Mutating an antibody Fv against an NlpC/P60 family peptidase

A methionine on a short helix, with a serine on one side and a tryptophan on the other, anchors the modelled antibody site on this target, a putative phage cell wall peptidase of the NlpC/P60 family from Pseudomonadota.

Target sequence: MKTADIVAAARELIDTPFRHQGRAPGVGVDCAGVFVLVCRAFGLPVEDEPAYGRNPYKGLLVQCIDRQPFLARVPKDDAREGDVLLMKFEGAPQHIAIHAGETMIHSYEHAGSVVEHRISSMWRARIVHVYRFEGTL

Starting Fv: VH: QVQLVESGGGVVQPGRSLRLSCASSGFKFRNFHMHWVRQPPGKGLEWVAFIFHTPDLSYYSDSVKGRFTISRDNSKNTVYLQMNSLRAEDTALYYCARDNQYKDRGDPLDYWGQGTLVTVSS VL: EIVLTQSPSSLSASVQDRVTITCRASQVVNKNLAWFQQKPGKAPKLLIYAANKLDSGVPSRFRGSGSGTDFTLTISSLQPEDFATYYCQQQRQLPYTFGGGTKVDIK

A model of the two together, with the target as the first chain:
Amino acid sequence: MKTADIVAAARELIDTPFRHQGRAPGVGVDCAGVFVLVCRAFGLPVEDEPAYGRNPYKGLLVQCIDRQPFLARVPKDDAREGDVLLMKFEGAPQHIAIHAGETMIHSYEHAGSVVEHRISSMWRARIVHVYRFEGTL
Amino acid sequence: QVQLVESGGGVVQPGRSLRLSCASSGFKFRNFHMHWVRQPPGKGLEWVAFIFHTPDLSYYSDSVKGRFTISRDNSKNTVYLQMNSLRAEDTALYYCARDNQYKDRGDPLDYWGQGTLVTVSS
Amino acid sequence: EIVLTQSPSSLSASVQDRVTITCRASQVVNKNLAWFQQKPGKAPKLLIYAANKLDSGVPSRFRGSGSGTDFTLTISSLQPEDFATYYCQQQRQLPYTFGGGTKVDIK
Repeated sequence: MKTADIVAAARELIDTPFRHQGRAPGVGVDCAGVFVLVCRAFGLPVEDEPAYGRNPYKGLLVQCIDRQPFLARVPKDDAREGDVLLMKFEGAPQHIAIHAGETMIHSYEHAGSVVEHRISSMWRARIVHVYRFEGTL
Repeated sequence: QVQLVESGGGVVQPGRSLRLSCASSGFKFRNFHMHWVRQPPGKGLEWVAFIFHTPDLSYYSDSVKGRFTISRDNSKNTVYLQMNSLRAEDTALYYCARDNQYKDRGDPLDYWGQGTLVTVSS
Repeated sequence: EIVLTQSPSSLSASVQDRVTITCRASQVVNKNLAWFQQKPGKAPKLLIYAANKLDSGVPSRFRGSGSGTDFTLTISSLQPEDFATYYCQQQRQLPYTFGGGTKVDIK
């Protein structure tokens, strides 16, 4: 599995509307839905917790991502194409994006859909943890 | 069409406070980060502060940190700059600018207001 | 903080001259560099973003180039409306910073 393939899978979801707990390409996905659908595209045994969005302050999102056996944490300064970015809003880790090099791909409620845009200093300041799919080089 | 209109500038004594406003129209304000940039008379441009499109994240230049507070009200399409403990060196024309995070992966400050003048003198 | 050094600080030129302005960053900024034009009494106007992309409505005689630390704004054939001050700005790292400006005057 190459980093470019991860990004391509995420890019297939661009313009899918944002929907809480959504897992349906073209119809509705939330931020974790993008990650889950990418994992499913490669047959990875992702554990999906659709309700994590209801209780972001209880750490469900972090726990869910930390439990994935095909992911490993890497230092934030080493973030690269294909990595999973866990981001904070209002003081809590509650958002996921896919690193695409100079940009990121995410289902972002305020944008209303899956979008790709530059990882500016402002977005970089939101990154709490970075995760890498094992076996990507 | 995109418009940004600053207001609230004036002449004040050192140590006093002012609150600037920047009213916006012609775009979906809640989707854009906003910046304040200032220009002392006859001088260059100096970045002052930004606020993320959700108002939970802001950042300040060292020259104003602790004295100025940027805020926004997405329901009123307005960004604010609360300026406390003003000093003579804060004298400048204050611009607000829109940060377009979605424009060709560039994040340009693509629209600016005309500015509001703040003069701090005794 | 990333310091931007513009050269020259001022220049004089005639209509139809080719004008070149440089901006050097103290640290690598990749392509996160913008150029602005400012006329007296007016707000800055975006010309170039992402080092080499023209903003909408900007004439094609303006060209941005460079990556990393060394950047250039070129005006291929100077027009009367181009006499202004030009600023570079880096957008790689907070705090964002501007160059000191380059004033382009009529000769």

All structures and effects on binding here are computed predictions, not measurements. Antibody residues carry H: or L: for the heavy or light chain and are numbered sequentially along each; target residues have no prefix.

At the start, that methionine, M122, is surrounded by H:H33, H:H35, H:F50, H:F52, H:D99 and L:Y96. Nearby, H:D56 forms a salt bridge with R126, and H:D107 with R118. Each round mutates the best design so far, called the reference, and is judged against it.

In round 1, H:Y102I/L:Q93N/L:Y96N, compared with the starting design, is predicted to enhance affinity greatly. In CDR-L3, L:Y96 rests against S121 and M122, whereas the smaller asparagine hydrogen-bonds to S121, a natural partner for its amide. In CDR-H3, position H:102 moves from H117 to Y108, while L:N93 stays peripheral. H:Q101 gains a hydrogen bond to S120, and H:R105 loses its salt bridge to E116. The three effects cannot be separated here, and the variant becomes the reference.

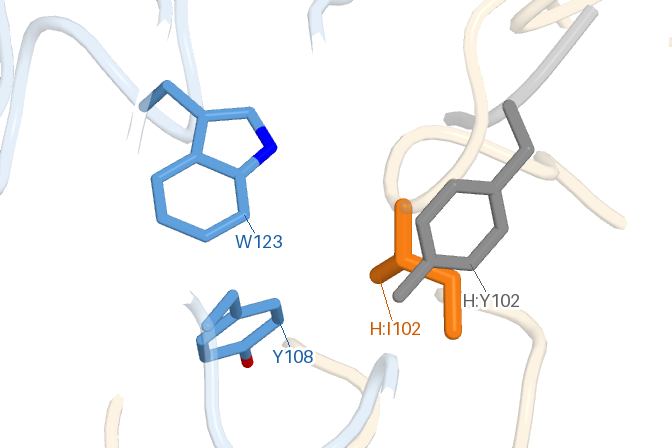
H:Y102I near Y108 and W123, with the old binder laid onto the new pose, the old side chain gray, the new one orange and target residues blue. Here and below, any dashes link polar atoms that lie close in one sampled model; the text follows the consensus of the predictions, so the two can differ.

In round 2, the H:H33K/H:F52Y/L:N93S variant loses heavily to the reference on predicted affinity. It cannot be placed reliably on the target, so there are no new contacts to read. In the reference, H:H33 touches M122, and H:F52 lies against M122, W123 and R126. Adding a charge and a hydroxyl around a hydrophobic methionine may be costly, though no single mutation can be blamed.

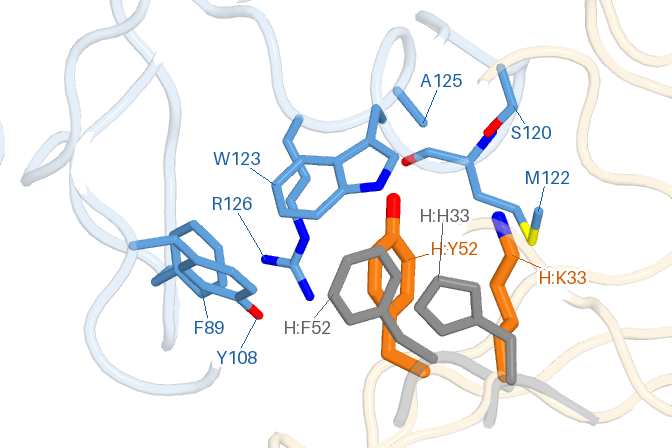
H:F52Y and H:H33K, laid onto the earlier design's pose, near M122, W123 and R126.

With L:N96Y in place in round 3, modelled binding is far weaker than for the reference. Restoring the tyrosine removes the amide that bonds to S121, and no dependable complex emerges. This suggests that asparagine contributes to the gain in round 1. The starting design does accommodate tyrosine, so its cost may depend on the neighbouring mutations.

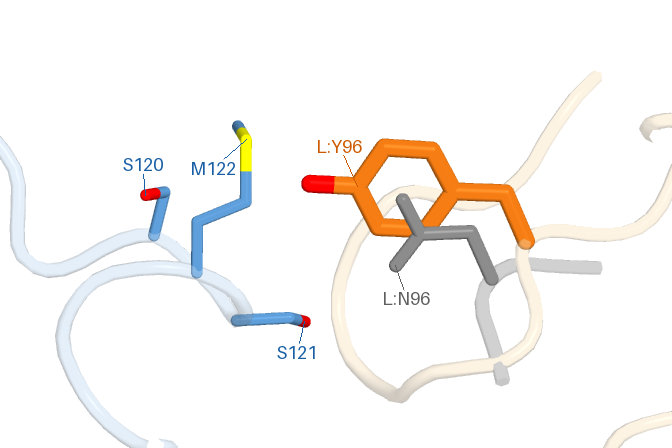
L:N96Y beside S120, S121 and M122.

Round 4 brings H:Q101F/L:N93D, and predicted affinity is diminished versus the reference. H:Q101 hydrogen-bonds to S120 and touches M122; phenylalanine instead meets Y108, H117 and W123. L:D93 turns a glancing contact into a salt bridge with R124. These attractive-looking additions apparently do not repay what is lost, perhaps chiefly the bond to S120.

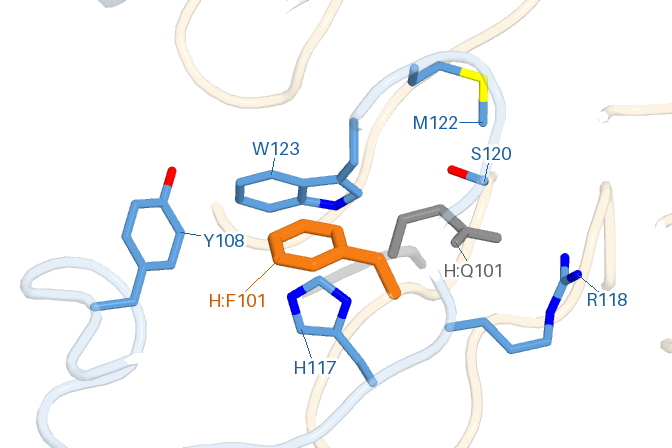
H:Q101F among Y108, H117, S120, M122 and W123.

In round 5, H:F52Q/L:K31Q/L:N93L is predicted to reduce affinity sharply compared with the reference. The variant gives up the aromatic ring against M122 and W123, the lysine beside E102 and a marginal asparagine. Its binding geometry is uncertain, so the missing ring is only a plausible cause.

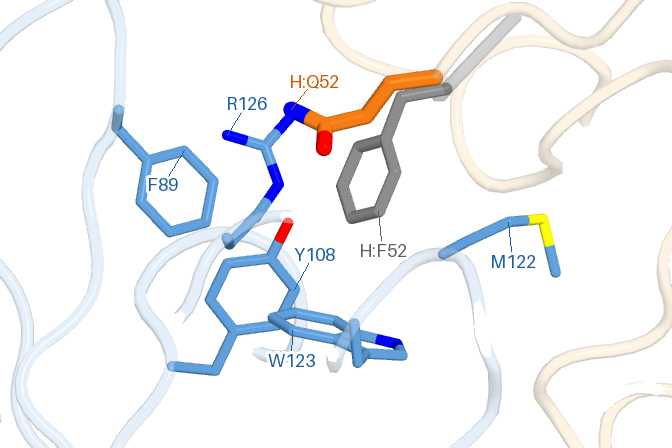
H:F52Q, laid onto the earlier design's pose, with F89, Y108, M122, W123 and R126.

In round 6, the H:D107S/L:R92P variant loses by a wide margin on computed affinity. In the reference, H:D107 only grazes R118, while L:R92 lies along R124 and makes a backbone hydrogen bond to it. Proline restricts the backbone and could distort CDR-L3, but the variant yields no trustworthy pose in which to check.

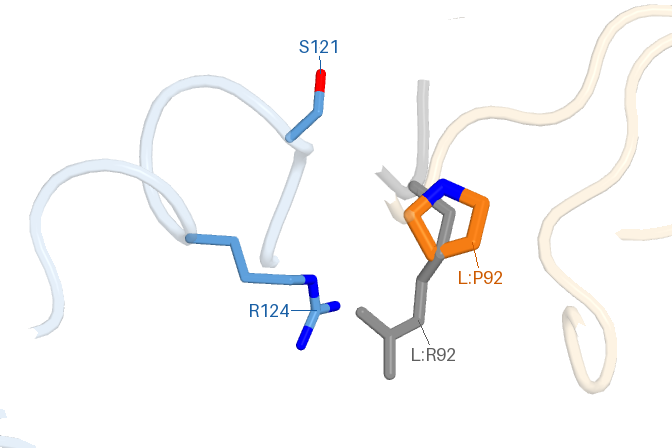
L:R92P next to S121 and R124.

With H:F52Q/L:R92L in round 7, binding is expected to be much weaker than for the reference. Both the ring on M122 and the arginine along R124 are replaced, and the antibody again finds no settled position. Either change could be responsible.

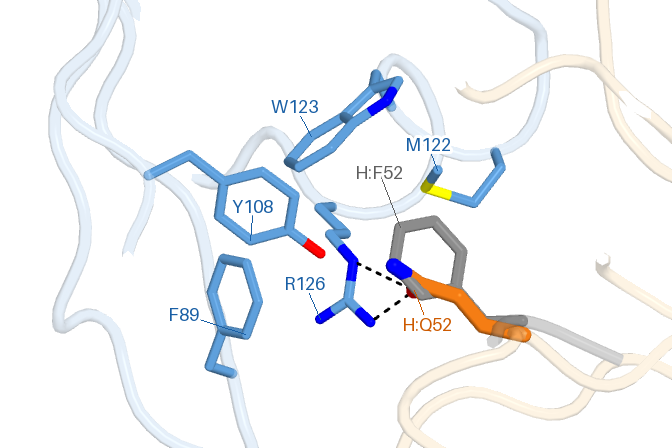
H:F52Q near M122, W123 and R126.

Round 8 tests H:F52E alone, and predicted affinity is greatly diminished versus the reference. Glutamate might seem a partner for R126, but no reliable complex results. Phenylalanine also covers M122 and W123, where a carboxylate would be costly to bury. Every replacement tried here is more polar, and the results are consistent with a need for a nonpolar ring.

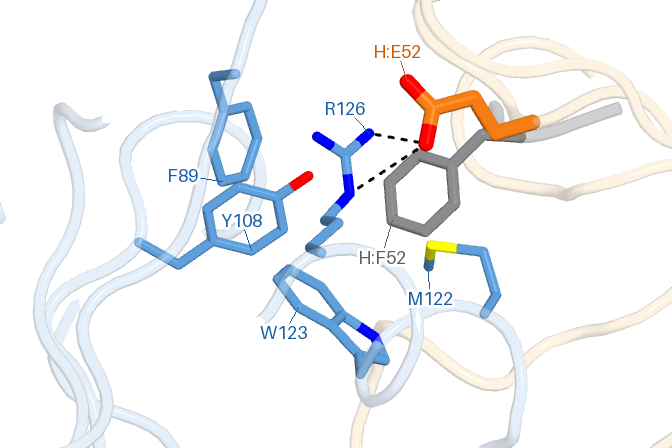
H:F52E with F89, Y108, M122, W123 and R126.

In round 9, L:R92Y is predicted to enhance affinity over the reference. Arginine puts a positive charge close to that of R124. Tyrosine keeps both the packing and the backbone hydrogen bond without the charge, so relief of repulsion is the likely explanation. L:K31 also gains a salt bridge with E102. This variant becomes the reference.

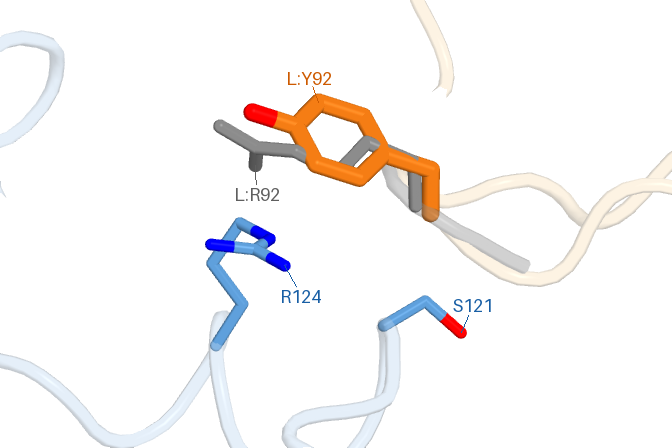
L:R92Y next to S121 and R124.

In round 10, the H:R30S variant roughly ties with the reference on predicted affinity. This CDR-H1 arginine only brushes H110, and serine makes no lasting contact. The salt bridge from L:K31 to E102 disappears too, suggesting that it contributes little. The mutation is not kept.

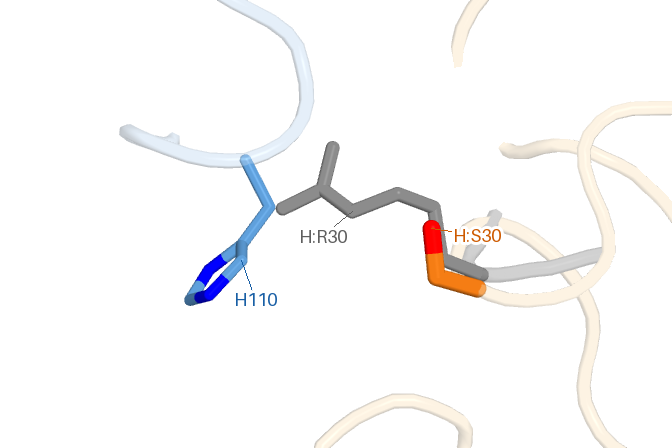
H:R30S near H110.

With L:Q91D/L:L94F in round 11, modelled binding is stronger than for the reference. Aspartate preserves the backbone hydrogen bonds to S121 and adds a salt bridge with R118. Where leucine touches only S121, the larger phenylalanine also reaches M122 and A125. Charge pairing and fuller hydrophobic cover may both help, and both mutations pass into the new reference.

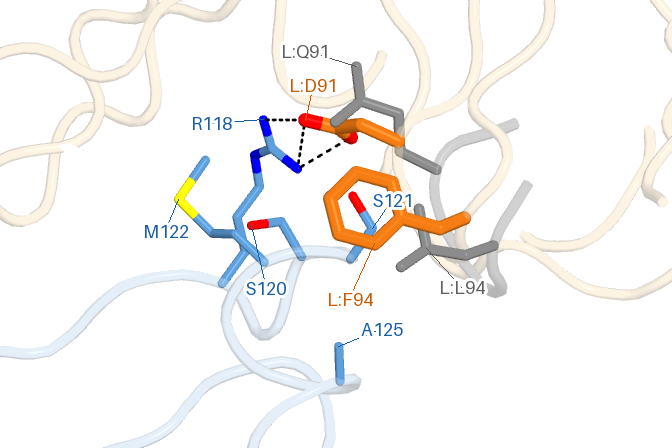
L:Q91D and L:L94F with R118, S121, M122 and A125.

Round 12 introduces L:F94R, and computed affinity is severely diminished versus the reference. Arginine still reaches A125 but leaves S121 and M122, and H:Q101 loses its bond to S120. A new salt bridge from H:D99 to R118 does not compensate. This position probably needs a nonpolar side chain against the helix.

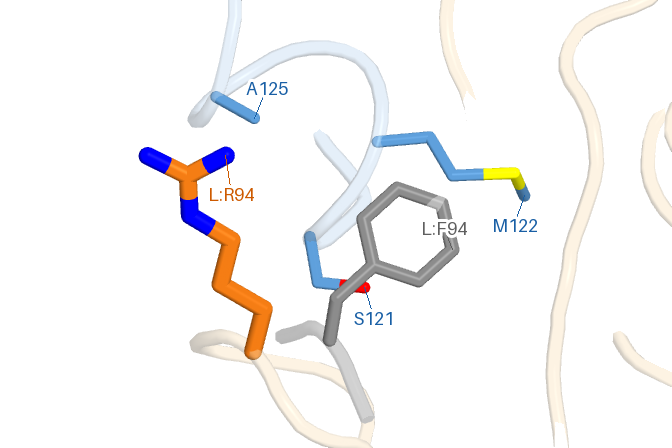
L:F94R beside S121, M122 and A125.

In round 13, H:K103I is predicted to roughly preserve the affinity of the reference. The CDR-H3 lysine lies on A111 and V115, whereas isoleucine has no stable contact. Either that packing matters little or the returning salt bridge from L:K31 to E102 offsets it. The reference is unchanged.

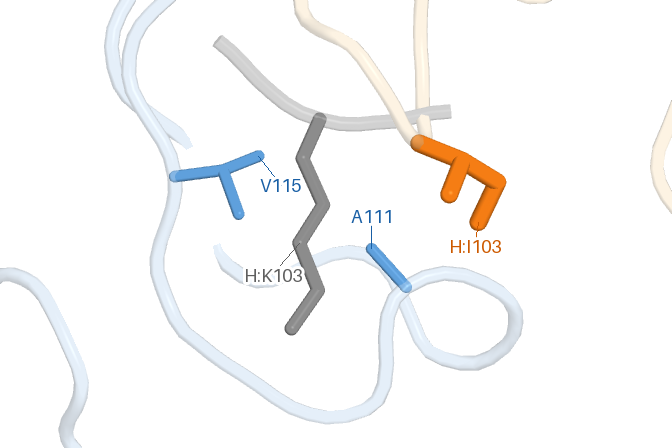
H:K103I near A111 and V115.

In round 14, the L:N30R/L:A50T/L:N93G variant about ties with the reference on predicted affinity. Position L:30 leaves E102 to hydrogen-bond with the backbone of D77 and A79, but brings a positive charge near R124. Position L:50 trades a faint contact with R118 for packing against E102, L:G93 stays marginal, and L:N32 loses its hydrogen bond to R118. Gains and losses may cancel, and these mutations are not carried forward.

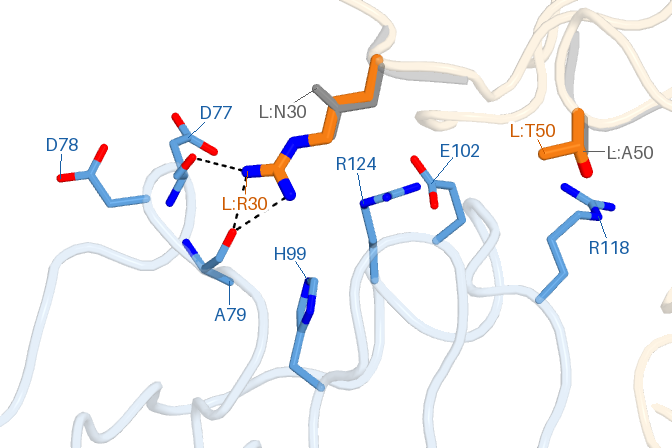
L:N30R and L:A50T, with the old binder laid onto the new pose, near D77, A79, E102, R118 and R124.

The best design overall comes from round 11. It carries H:Y102I/L:Q91D/L:R92Y/L:Q93N/L:L94F/L:Y96N and is predicted to bind far better than the start, with a confidently modelled interface.

Final Fv: VH: QVQLVESGGGVVQPGRSLRLSCASSGFKFRNFHMHWVRQPPGKGLEWVAFIFHTPDLSYYSDSVKGRFTISRDNSKNTVYLQMNSLRAEDTALYYCARDNQIKDRGDPLDYWGQGTLVTVSS VL: EIVLTQSPSSLSASVQDRVTITCRASQVVNKNLAWFQQKPGKAPKLLIYAANKLDSGVPSRFRGSGSGTDFTLTISSLQPEDFATYYCQQDYNFPNTFGGGTKVDIK

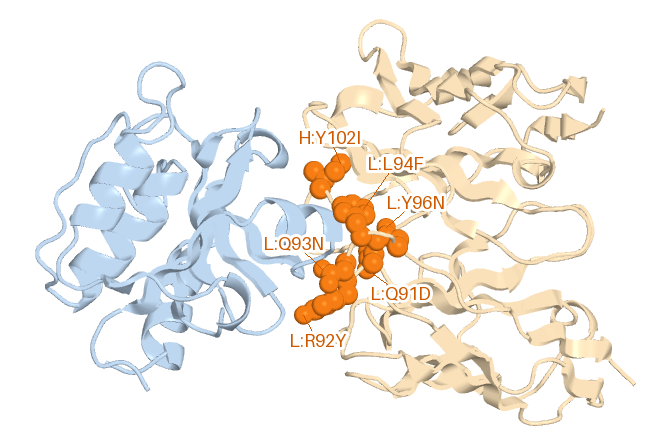
The whole final complex, with the target pale blue, the binder pale orange and side chains that differ from the start as orange spheres.

The predictions favor a binder that wraps M122 in nonpolar side chains, notably phenylalanines at H:52 and L:94, supported by H:H33, H:F50 and H:L57. Beside that patch, they favor amides for the serines, with L:N96 bonding to S121 and probably H:Q101 to S120. The target's arginines are met by acidic or neutral partners: H:D56 at R126, L:D91 at R118 and L:Y92 along R124, although neither aspartate is tested alone. Edge positions such as H:30 and H:103 appear tolerant. The changes to avoid are a polar replacement at H:52, a positive charge at L:92 or L:94, and a bulky ring at L:96.